# Side-chain swaps in a nanobody against a family 2 glycosyltransferase

The target was a glycosyltransferase family 2 protein from Lactobacillaceae.

Target sequence: MATSKLTIVVPAYNEEEVLTSSVQKLLAVEDQIAAQTVLGQRADILIVDEGSMDHTWDIIEKLHAMNSRVRGLRFSRNFGHQSALIAGMSEAVKTADMIVTIDADLQDDPDKIGDMVDAYADGADIVYGVRNNRETDSWFKRTPAQGYY

Starting nanobody, numbered sequentially rather than by an antibody scheme: QVQLVESGGGLVQTGGSLRLSCAASGRTSRIFLMGWFRQAPGKEREFVSSITWNGGNTFYANSVKGRFTISRDNAKNTVYLQMNSLKAEDTAVYYCAALYPLTDNTPLRVFRAYWGQGTQVTVSS

A model of the two together, with the target as the first chain:
């Protein structure tokens, strides 16, 4: 396990209406990260189809054909959102050091992924929002021990 | 910082059993998921089994279902893989991995992966 790699895991259930635009946005975010860090090089997207009944899987196959950085994992039936996430993360961890999960509708702002990658690239193990080592509820990285003054 | 140390590998005959252990140390209280992966020479690393920290939900690759059992001892921060009915195809270096969340906010979940050094399992006929 010598390669630093980011994988964005995207669980999807019946997301045919938004999936293409969401993945295109996530690819652009990964391109921005690749310009700034080695972690973004070979970054990919793993879409986990939770057993969709619409054209979600067909769209995943098309996206993969257009860009090999888009991968898919398909469930034969819906085992629930958490099971899909665990399966996706278990697949991603085979090659990725950093895993980000985000829903296909991008209700969460994907542009924040870059900021979180910066915290990871600096080697932080500190969980955001915990005050046990003088951190406040914040997404940004703090240096270990936070005593660099 | 999480450190993972595997043990329990070795040489065993087909049909035999081994039990692997993965002891986690450091900042272990927030581990989300621990699991086992394996890599045979010349092959890609593959998923074997995983278990969630909360709830103890287990997951298995199809190739090991019914033969392998994953379990966790919360008091010892240790995950076990009981491997029964071993086959030649199970020969590999077995790696323990843990996913540690870097965020506790629901909008985005970001995880760092930690890996152990691996333990060799060799199944001979």
């Amino acid at each position: 396990m010598a390669t630093s790699k980011l994988t964005i895991v995207v669980p999807a259930y019946n997301e045919e209406e938004v999936l293409t635009s969401s993945v295109q946005k996530l690819l652009a975010v990964e391109d921005q990260i690749a310009a700034q860090t080695v972690l973004g090089q070979r970054a990919d997207i793993l879409i986990v189809d939770e057993g969709s009944m619409d054209h979600t899987w067909d769209i995943i196959e098309k996206l993969h054909a257009m860009n090999s950085r888009v991968r898919g994992l398909r469930f034969s039936r819906n085992f629930g959102h958490q099971s899909a996430l665990i399966a996706g993360m278990s697949e991603a961890v085979k090659t990725a050091d950093m895993i980000v999960t985000i829903d296909a509708d991008l209700q969460d702002d994907p542009d924040k992924i870059g900021d979180m990658v910066d915290a990871y690239a600096d080697g932080a193990d500190i969980v955001y929002g915990v005050r046990n080592n003088r951190e406040t509820d914040s997404w940004f990285k703090r240096t270990p021990a936070q005593g660099y003054y | 910082q999480v450190q993972l140390v595997e043990s329990g590998g070795g040489l065993v005959q087909t049909g035999g059993s081994l039990r692997l252990s993965c002891a986690a140390s450091g900042r272990t209280s927030r581990i989300f998921l621990m699991g086992w992966f394996r890599q045979a020479p010349g092959k890609e690393r593959e998923f074997v089994s995983s278990i969630t920290w909360n709830g103890g939900n287990t997951f298995y690759a199809n190739s090991v279902k019914g033969r392998f059992t994953i379990s966790r001892d919360n008091a010892k921060n240790t995950v076990y893989l009981q491997m029964n009915s071993l086959k030649a195809e199970d020969t590999a270096v077995y790696y323990c991995a843990a996913l540690y969340p870097l965020t506790d906010n629901t909008p985005l979940r970001v995880f760092r992966a930690y890996w152990g050094q691996g333990t060799q399992v060799t199944v001979s006929s």

All structures and outcomes here were computed, and none reflects a measured affinity.

## 1. Leu108Phe

Leu108Phe, in CDR3, left predicted binding about the same and was not kept. Leucine had nestled among the target's Ile102, Asp108, Lys112, Ile113 and Met116. Phenylalanine traded Asp108 for Val100 and kept the rest, suggesting that this largely hydrophobic patch accepted a ring without rewarding it.

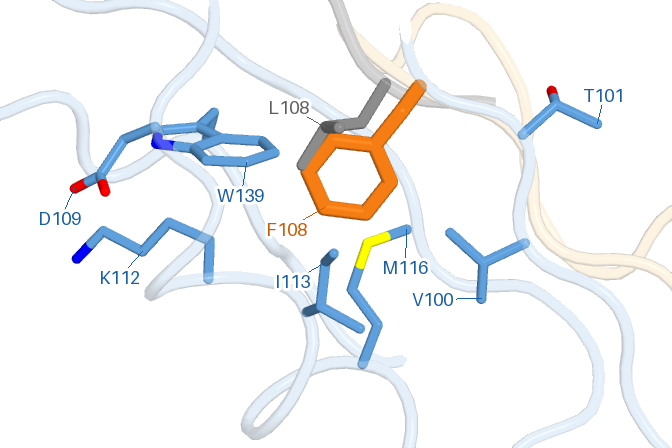
Leu108Phe, with the old side chain in gray, the new one in orange and target residues including Val100, Ile113 and Met116 in blue. In every panel, a dashed line is a polar contact in that particular model; the text goes by what most predictions agree on, which may be fewer bonds.

## 2. Thr52Arg + Leu102Tyr + Arg112Trp

Thr52Arg + Leu102Tyr + Arg112Trp made a poorer predicted binder and was dropped. In CDR2, Arg52 still touched the target's Ile86 and added a hydrogen bond to Gln82. In CDR3, Tyr102 exchanged the target's Tyr120 and Asp125 for Ala119. Trp112 lay against the target's Met98 and Tyr120 but lost arginine's hydrogen bond to the Tyr120 backbone. The pose also moved, and no single swap could be blamed.

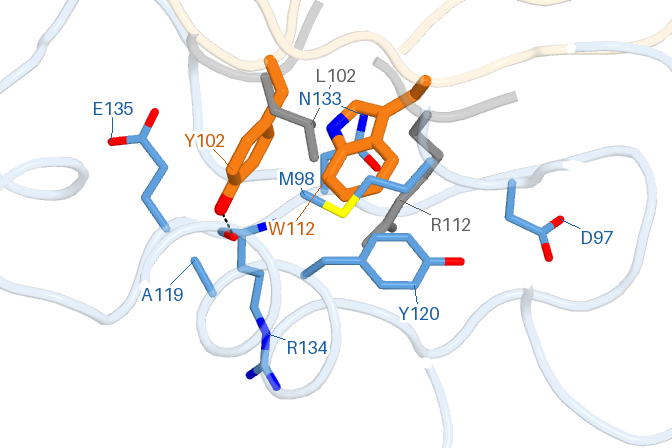
Leu102Tyr + Arg112Trp near the target's Met98, Ala119 and Tyr120.

## 3. Arg109Met

With Arg109Met, the nanobody was more likely to bind, by the model, and this variant became the working design. Both residues at this CDR3 position made a backbone hydrogen bond with the target's Thr101, and the binder's Phe111 now touched that threonine too. An uncharged side chain may have let the loop settle closer to the target's largely hydrophobic strand.

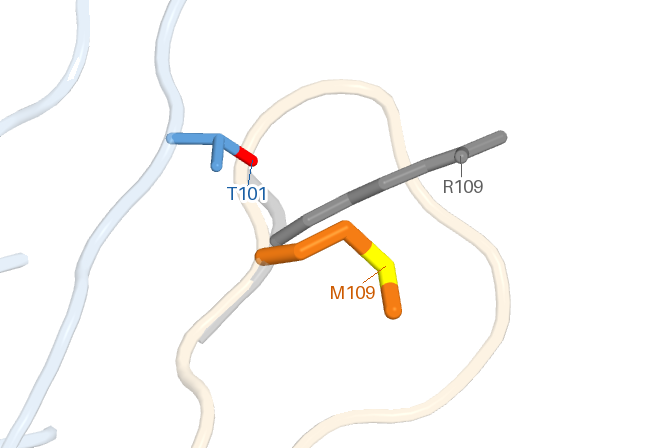
Arg109Met beside the target's Thr101.

## 4. Tyr100Arg

Tyr100Arg gave a poorer predicted binder and was set aside. This CDR3 tyrosine had no stable target contact, and arginine only grazed the target's Asp125. The binder's Leu102 gained contact with Asp125, while its Leu108 exchanged the target's Asp108 for Lys112. These small changes did not explain the decline.

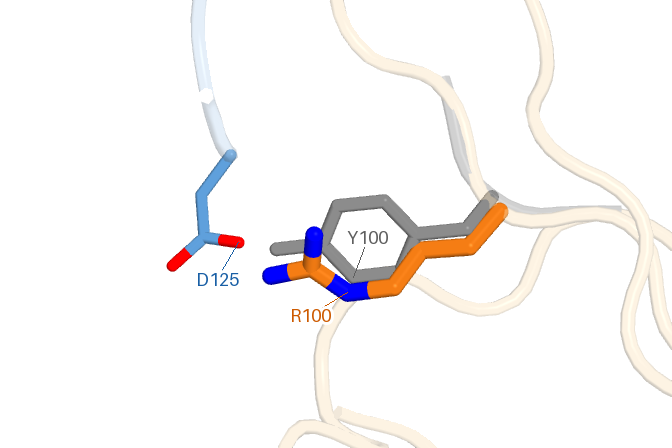
Tyr100Arg near the target's Asp125.

## 5. Leu108Ile

Leu108Ile produced a better predicted binder and was carried forward. Isoleucine met the same target residues as leucine: Ile102, Asp108, Ile113 and Met116. Elsewhere, the binder's Leu102 gained the target's Asp125, its Asn57 lost a hydrogen bond to Gln82, and its Phe59 left Ser83. Isoleucine branches next to the backbone and favors extended conformations, so it may have steadied this stretch of CDR3.

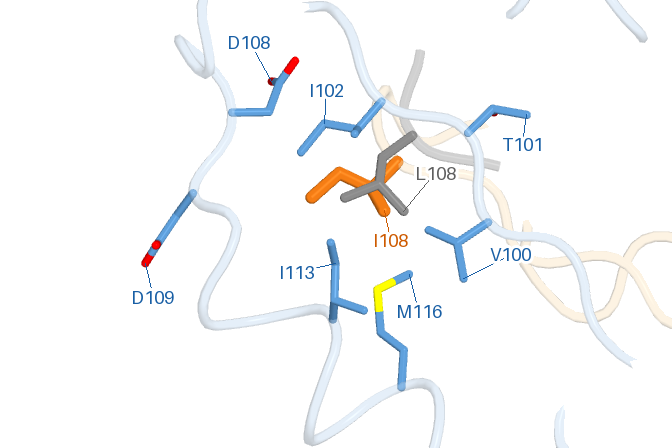
Leu108Ile among target residues including Ile102, Asp108, Ile113 and Met116.

## 6. Ile108Asn + Tyr114Asn

The model rated Ile108Asn + Tyr114Asn far less likely to bind, and the pair was discarded. Asn108 lost all of isoleucine's contacts and merely brushed the target's Thr101. The pose moved, with CDR2 gaining contacts while the binder's Leu102 and Pro107 each lost one. A polar amide probably suited the hydrophobic patch badly. CDR3 position 114 had no lasting target contact before or after, but an indirect effect remained possible.

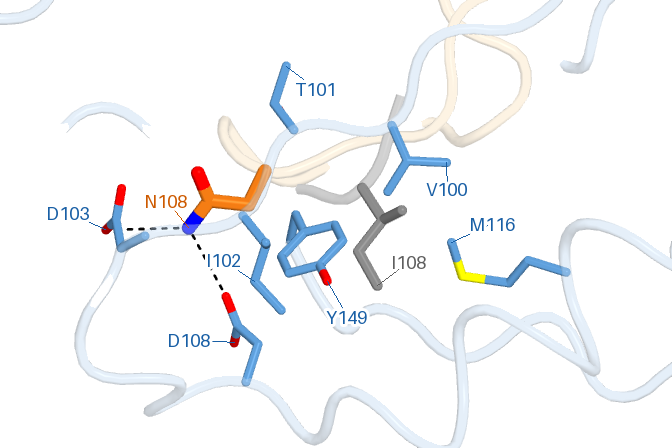
Ile108Asn near the target's Thr101, Ile102 and Met116.

## 7. Arg30Gly + Thr103Val + Phe111Glu

Arg30Gly + Thr103Val + Phe111Glu yielded a much poorer predicted binder and was not retained. In the altered pose, Gly30 in CDR1 lost a faint contact with the target's Tyr128, while Val103 in CDR3 kept Met116 and gained Tyr128. Glu111 preserved the backbone hydrogen bond to the target's Ile99 but lost the ring's contacts with Met89 and Thr101. Placing a charge on that mostly nonpolar surface was a plausible cause, though it was not tested alone.

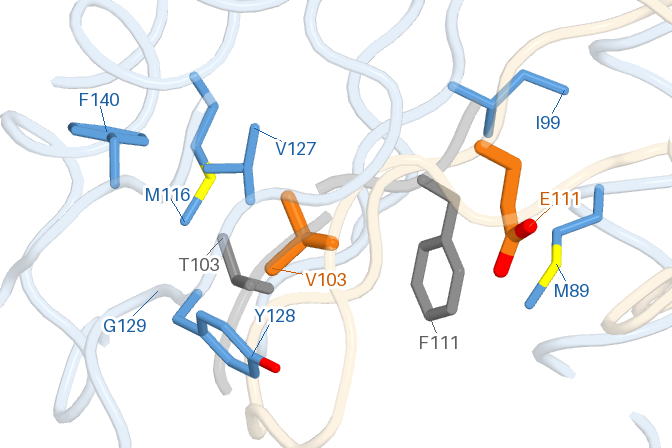
Phe111Glu + Thr103Val near the target's Met89, Ile99, Met116 and Tyr128.

## 8. Phe111Val + Arg112Thr + Ala113Leu

Phe111Val + Arg112Thr + Ala113Leu was also far less likely to bind, by the model, and was dropped. Val111 kept the backbone bond to the target's Ile99 but no longer reached Met89 or Thr101. Thr112 replaced arginine's slight contacts with a hydrogen bond to the target's Asp97 backbone. Leu113 touched the target's Val93 but lost alanine's backbone bond to Asp97. The pose and framework contacts rearranged, perhaps reflecting both the missing ring and the altered backbone pairing.

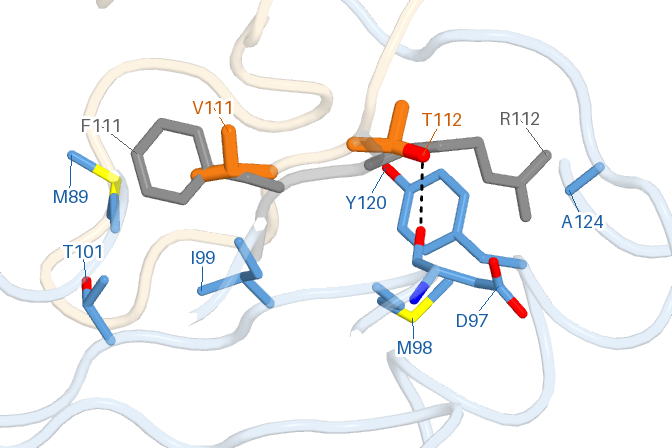
Phe111Val + Arg112Thr near the target's Met89, Asp97, Ile99 and Thr101.

## 9. Tyr100Glu + Leu102Tyr + Phe111Asn

Tyr100Glu + Leu102Tyr + Phe111Asn made a far poorer predicted binder and was discarded. The model could not place it reliably, so its contacts could not be interpreted. Tyr100 had been free of stable contacts, but Leu102 had rested against the target's Tyr120 and Asp125, and Phe111 against Met89 and Thr101. Every variant lacking Phe111 had fared much worse, which implicated the ring, although each carried other swaps.

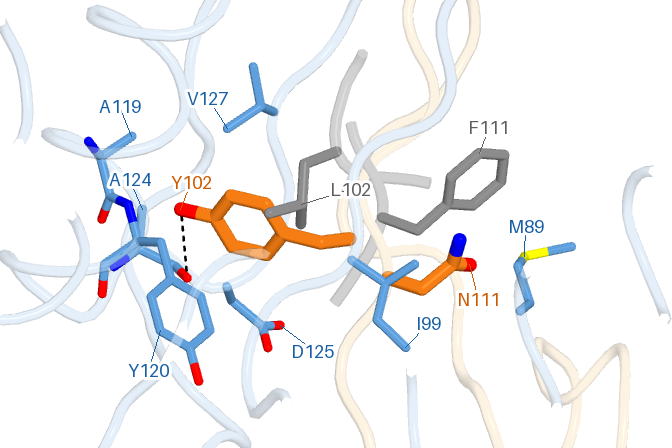
Leu102Tyr + Phe111Asn near the target's Met89, Ile99, Tyr120 and Asp125.

## 10. Pro107Thr

Pro107Thr was about as likely to bind, by the model, so the working design stood. This CDR3 proline had leaned against the target's Asp108, and threonine hydrogen-bonded to it instead. The bond may have done little more than replace interactions with water.

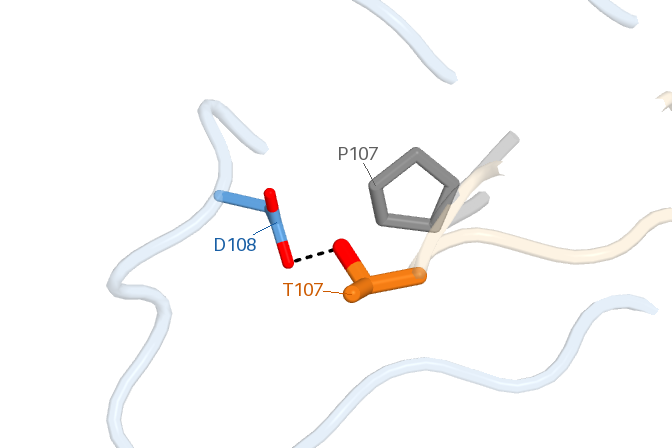
Pro107Thr beside the target's Asp108.

## 11. Leu33Ile + Tyr100Arg

Leu33Ile + Tyr100Arg gave a better predicted binder and became the working design. Ile33 in CDR1 touched the target's helical Ile86, as leucine had, and position 100 remained without a stable contact. The pose changed, and the binder's Leu102 left the target's Asp125. Tyr100Arg alone had been unfavorable, which hinted that Ile33 helped. That earlier design still had Leu108, however, and the contacts did not settle the question.

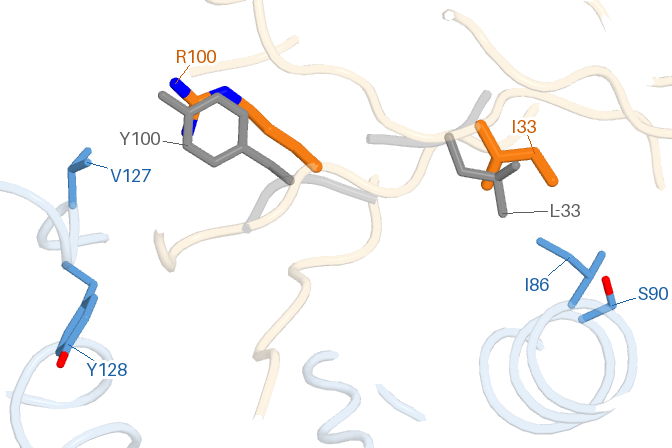
Leu33Ile + Tyr100Arg near the target's Ile86, Ser90, Val127 and Tyr128.

## 12. Asn54Arg

Asn54Arg made no appreciable difference to predicted binding and was not adopted. Neither residue at this CDR2 position engaged the target consistently, so the added charge apparently had no partner.

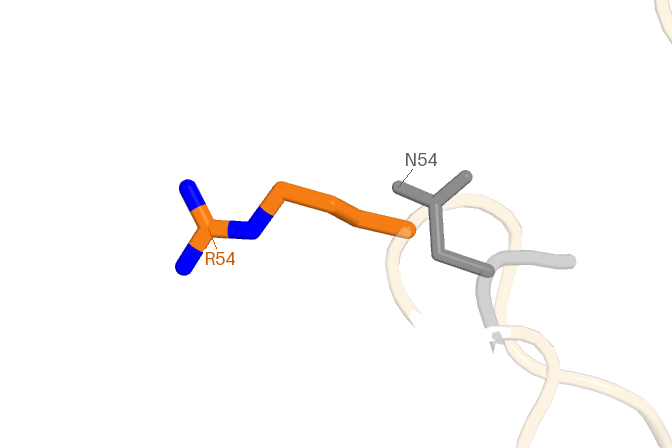
Asn54Arg, with no target residue close enough to be drawn.

## 13. Phe32Tyr + Asn57Ser + Pro101Gln

Phe32Tyr + Asn57Ser + Pro101Gln was more likely to bind, by the model, and all three swaps were kept. Tyr32 in CDR1 preserved the aromatic contact with the target's Ile86 and Met89. Ser57 in CDR2 lost a marginal contact with the target's Gln146, and CDR3 position 101 made no stable contact either way. The pose shifted, but the contacts neither explained the gain nor singled out a swap.

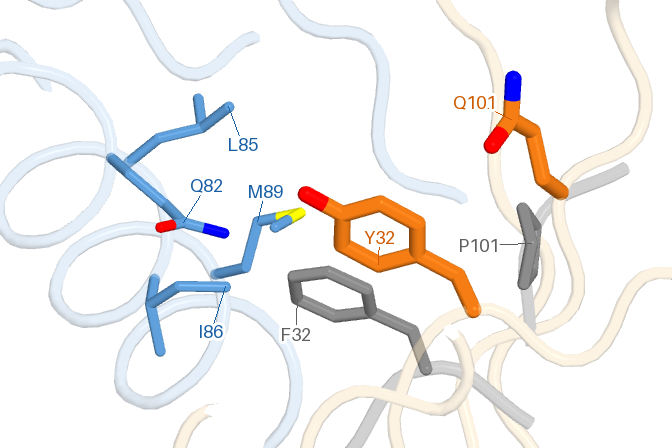
Phe32Tyr + Pro101Gln near the target's Gln82, Leu85, Ile86 and Met89.

## 14. Thr58Phe

After Thr58Phe, the nanobody was a comparable predicted binder, and the working design was unchanged. Although the pose moved, neither side chain at this CDR2 position held on to the target. The extra hydrophobic surface seemingly went unused.

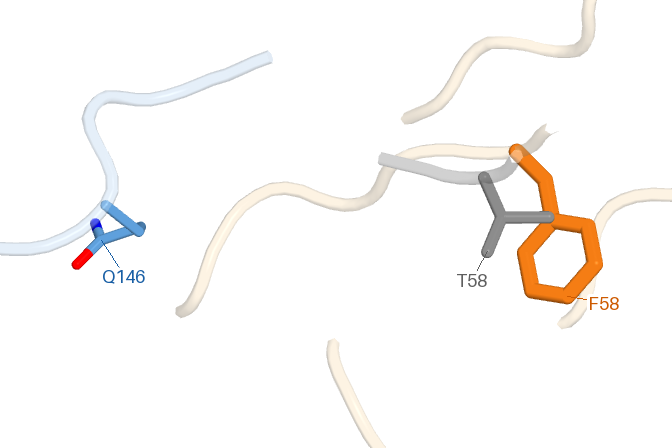
Thr58Phe near the target's Gln146.

## 15. Phe59His

Phe59His left the modelled likelihood of binding roughly level and was not kept. Histidine maintained this CDR2 position's contact with the target's Ile86, though the pose adjusted and the binder's Tyr32 lost touch with that residue. A smaller, more polar ring appeared adequate here.

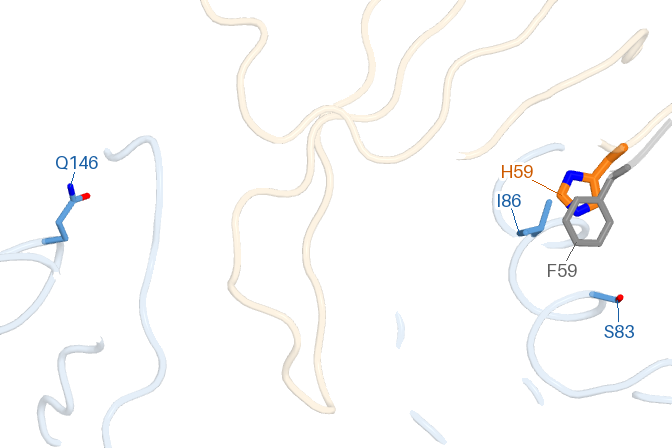
Phe59His near the target's Ser83, Ile86 and Gln146.

## 16. Ser50Asn

Ser50Asn was neither a better nor a poorer predicted binder to any clear degree, and was left out. Serine, in CDR2, had skimmed the target's Ile86, whereas asparagine hydrogen-bonded to Ser90. As with Pro107Thr, the cost of shedding water may have offset the new bond.

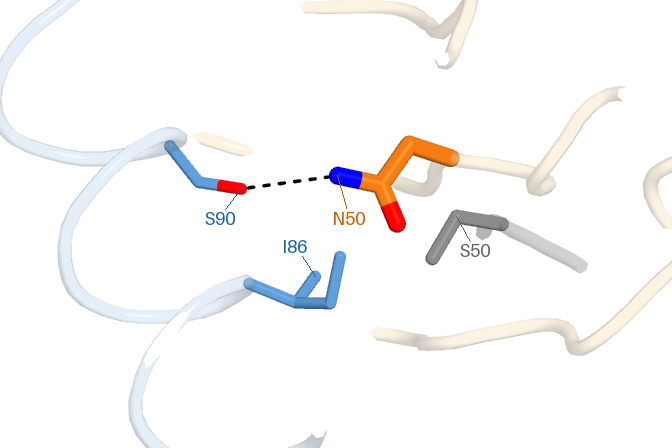
Ser50Asn near the target's Ile86 and Ser90.

## What the predictions favored

The best design was variant 13, carrying Phe32Tyr + Leu33Ile + Asn57Ser + Tyr100Arg + Pro101Gln + Leu108Ile + Arg109Met. It was a far better predicted binder than the starting nanobody, with a confidently modelled interface.

Final sequence: QVQLVESGGGLVQTGGSLRLSCAASGRTSRIYIMGWFRQAPGKEREFVSSITWNGGSTFYANSVKGRFTISRDNAKNTVYLQMNSLKAEDTAVYYCAALRQLTDNTPIMVFRAYWGQGTQVTVSS

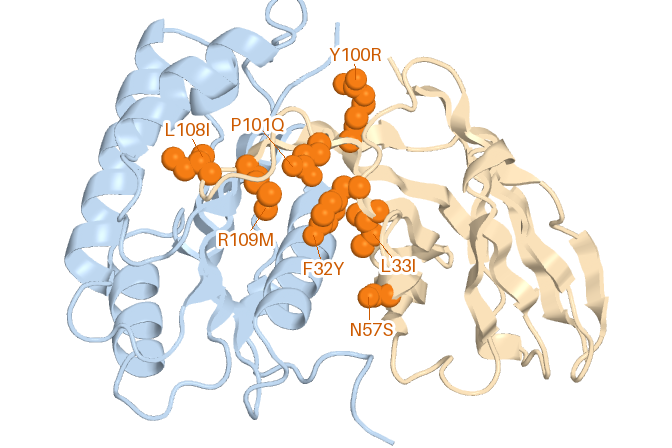
The whole final complex, with the target in pale blue, the binder in pale orange and side chains that differ from the start as orange spheres.

The predictions favored a CDR3 running alongside the target's strand, with backbone hydrogen bonds from the binder's Met109, Phe111 and Ala113 to the target's Thr101, Ile99 and Asp97, respectively. Hydrophobic side chains flanked this pairing. Position 108 did best with isoleucine, which lay against the target's Ile102, Ile113 and Met116, and position 109 preferred methionine to arginine. Val110 met the target's Met98, Val100, Met116 and Tyr120, while position 111 appeared to need a large nonpolar ring to reach Met89 and Thr101.

The target's helical Ile86, Met89, Ser90 and Val93 formed a second surface, covered by the binder's aromatic and aliphatic Tyr32, Ile33, Phe37, Phe47, Phe59, Leu99 and Trp115. On another helix, the target's Tyr120 met the binder's Leu102 and Thr103.

New hydrogen bonds from binder positions 50 and 107, or larger side chains at 54 and 58, brought no clear predicted gain. The changes to avoid, judging from combined swaps, were a polar residue at 108, a small or polar one at 111, and disruption of the CDR3 backbone pairing.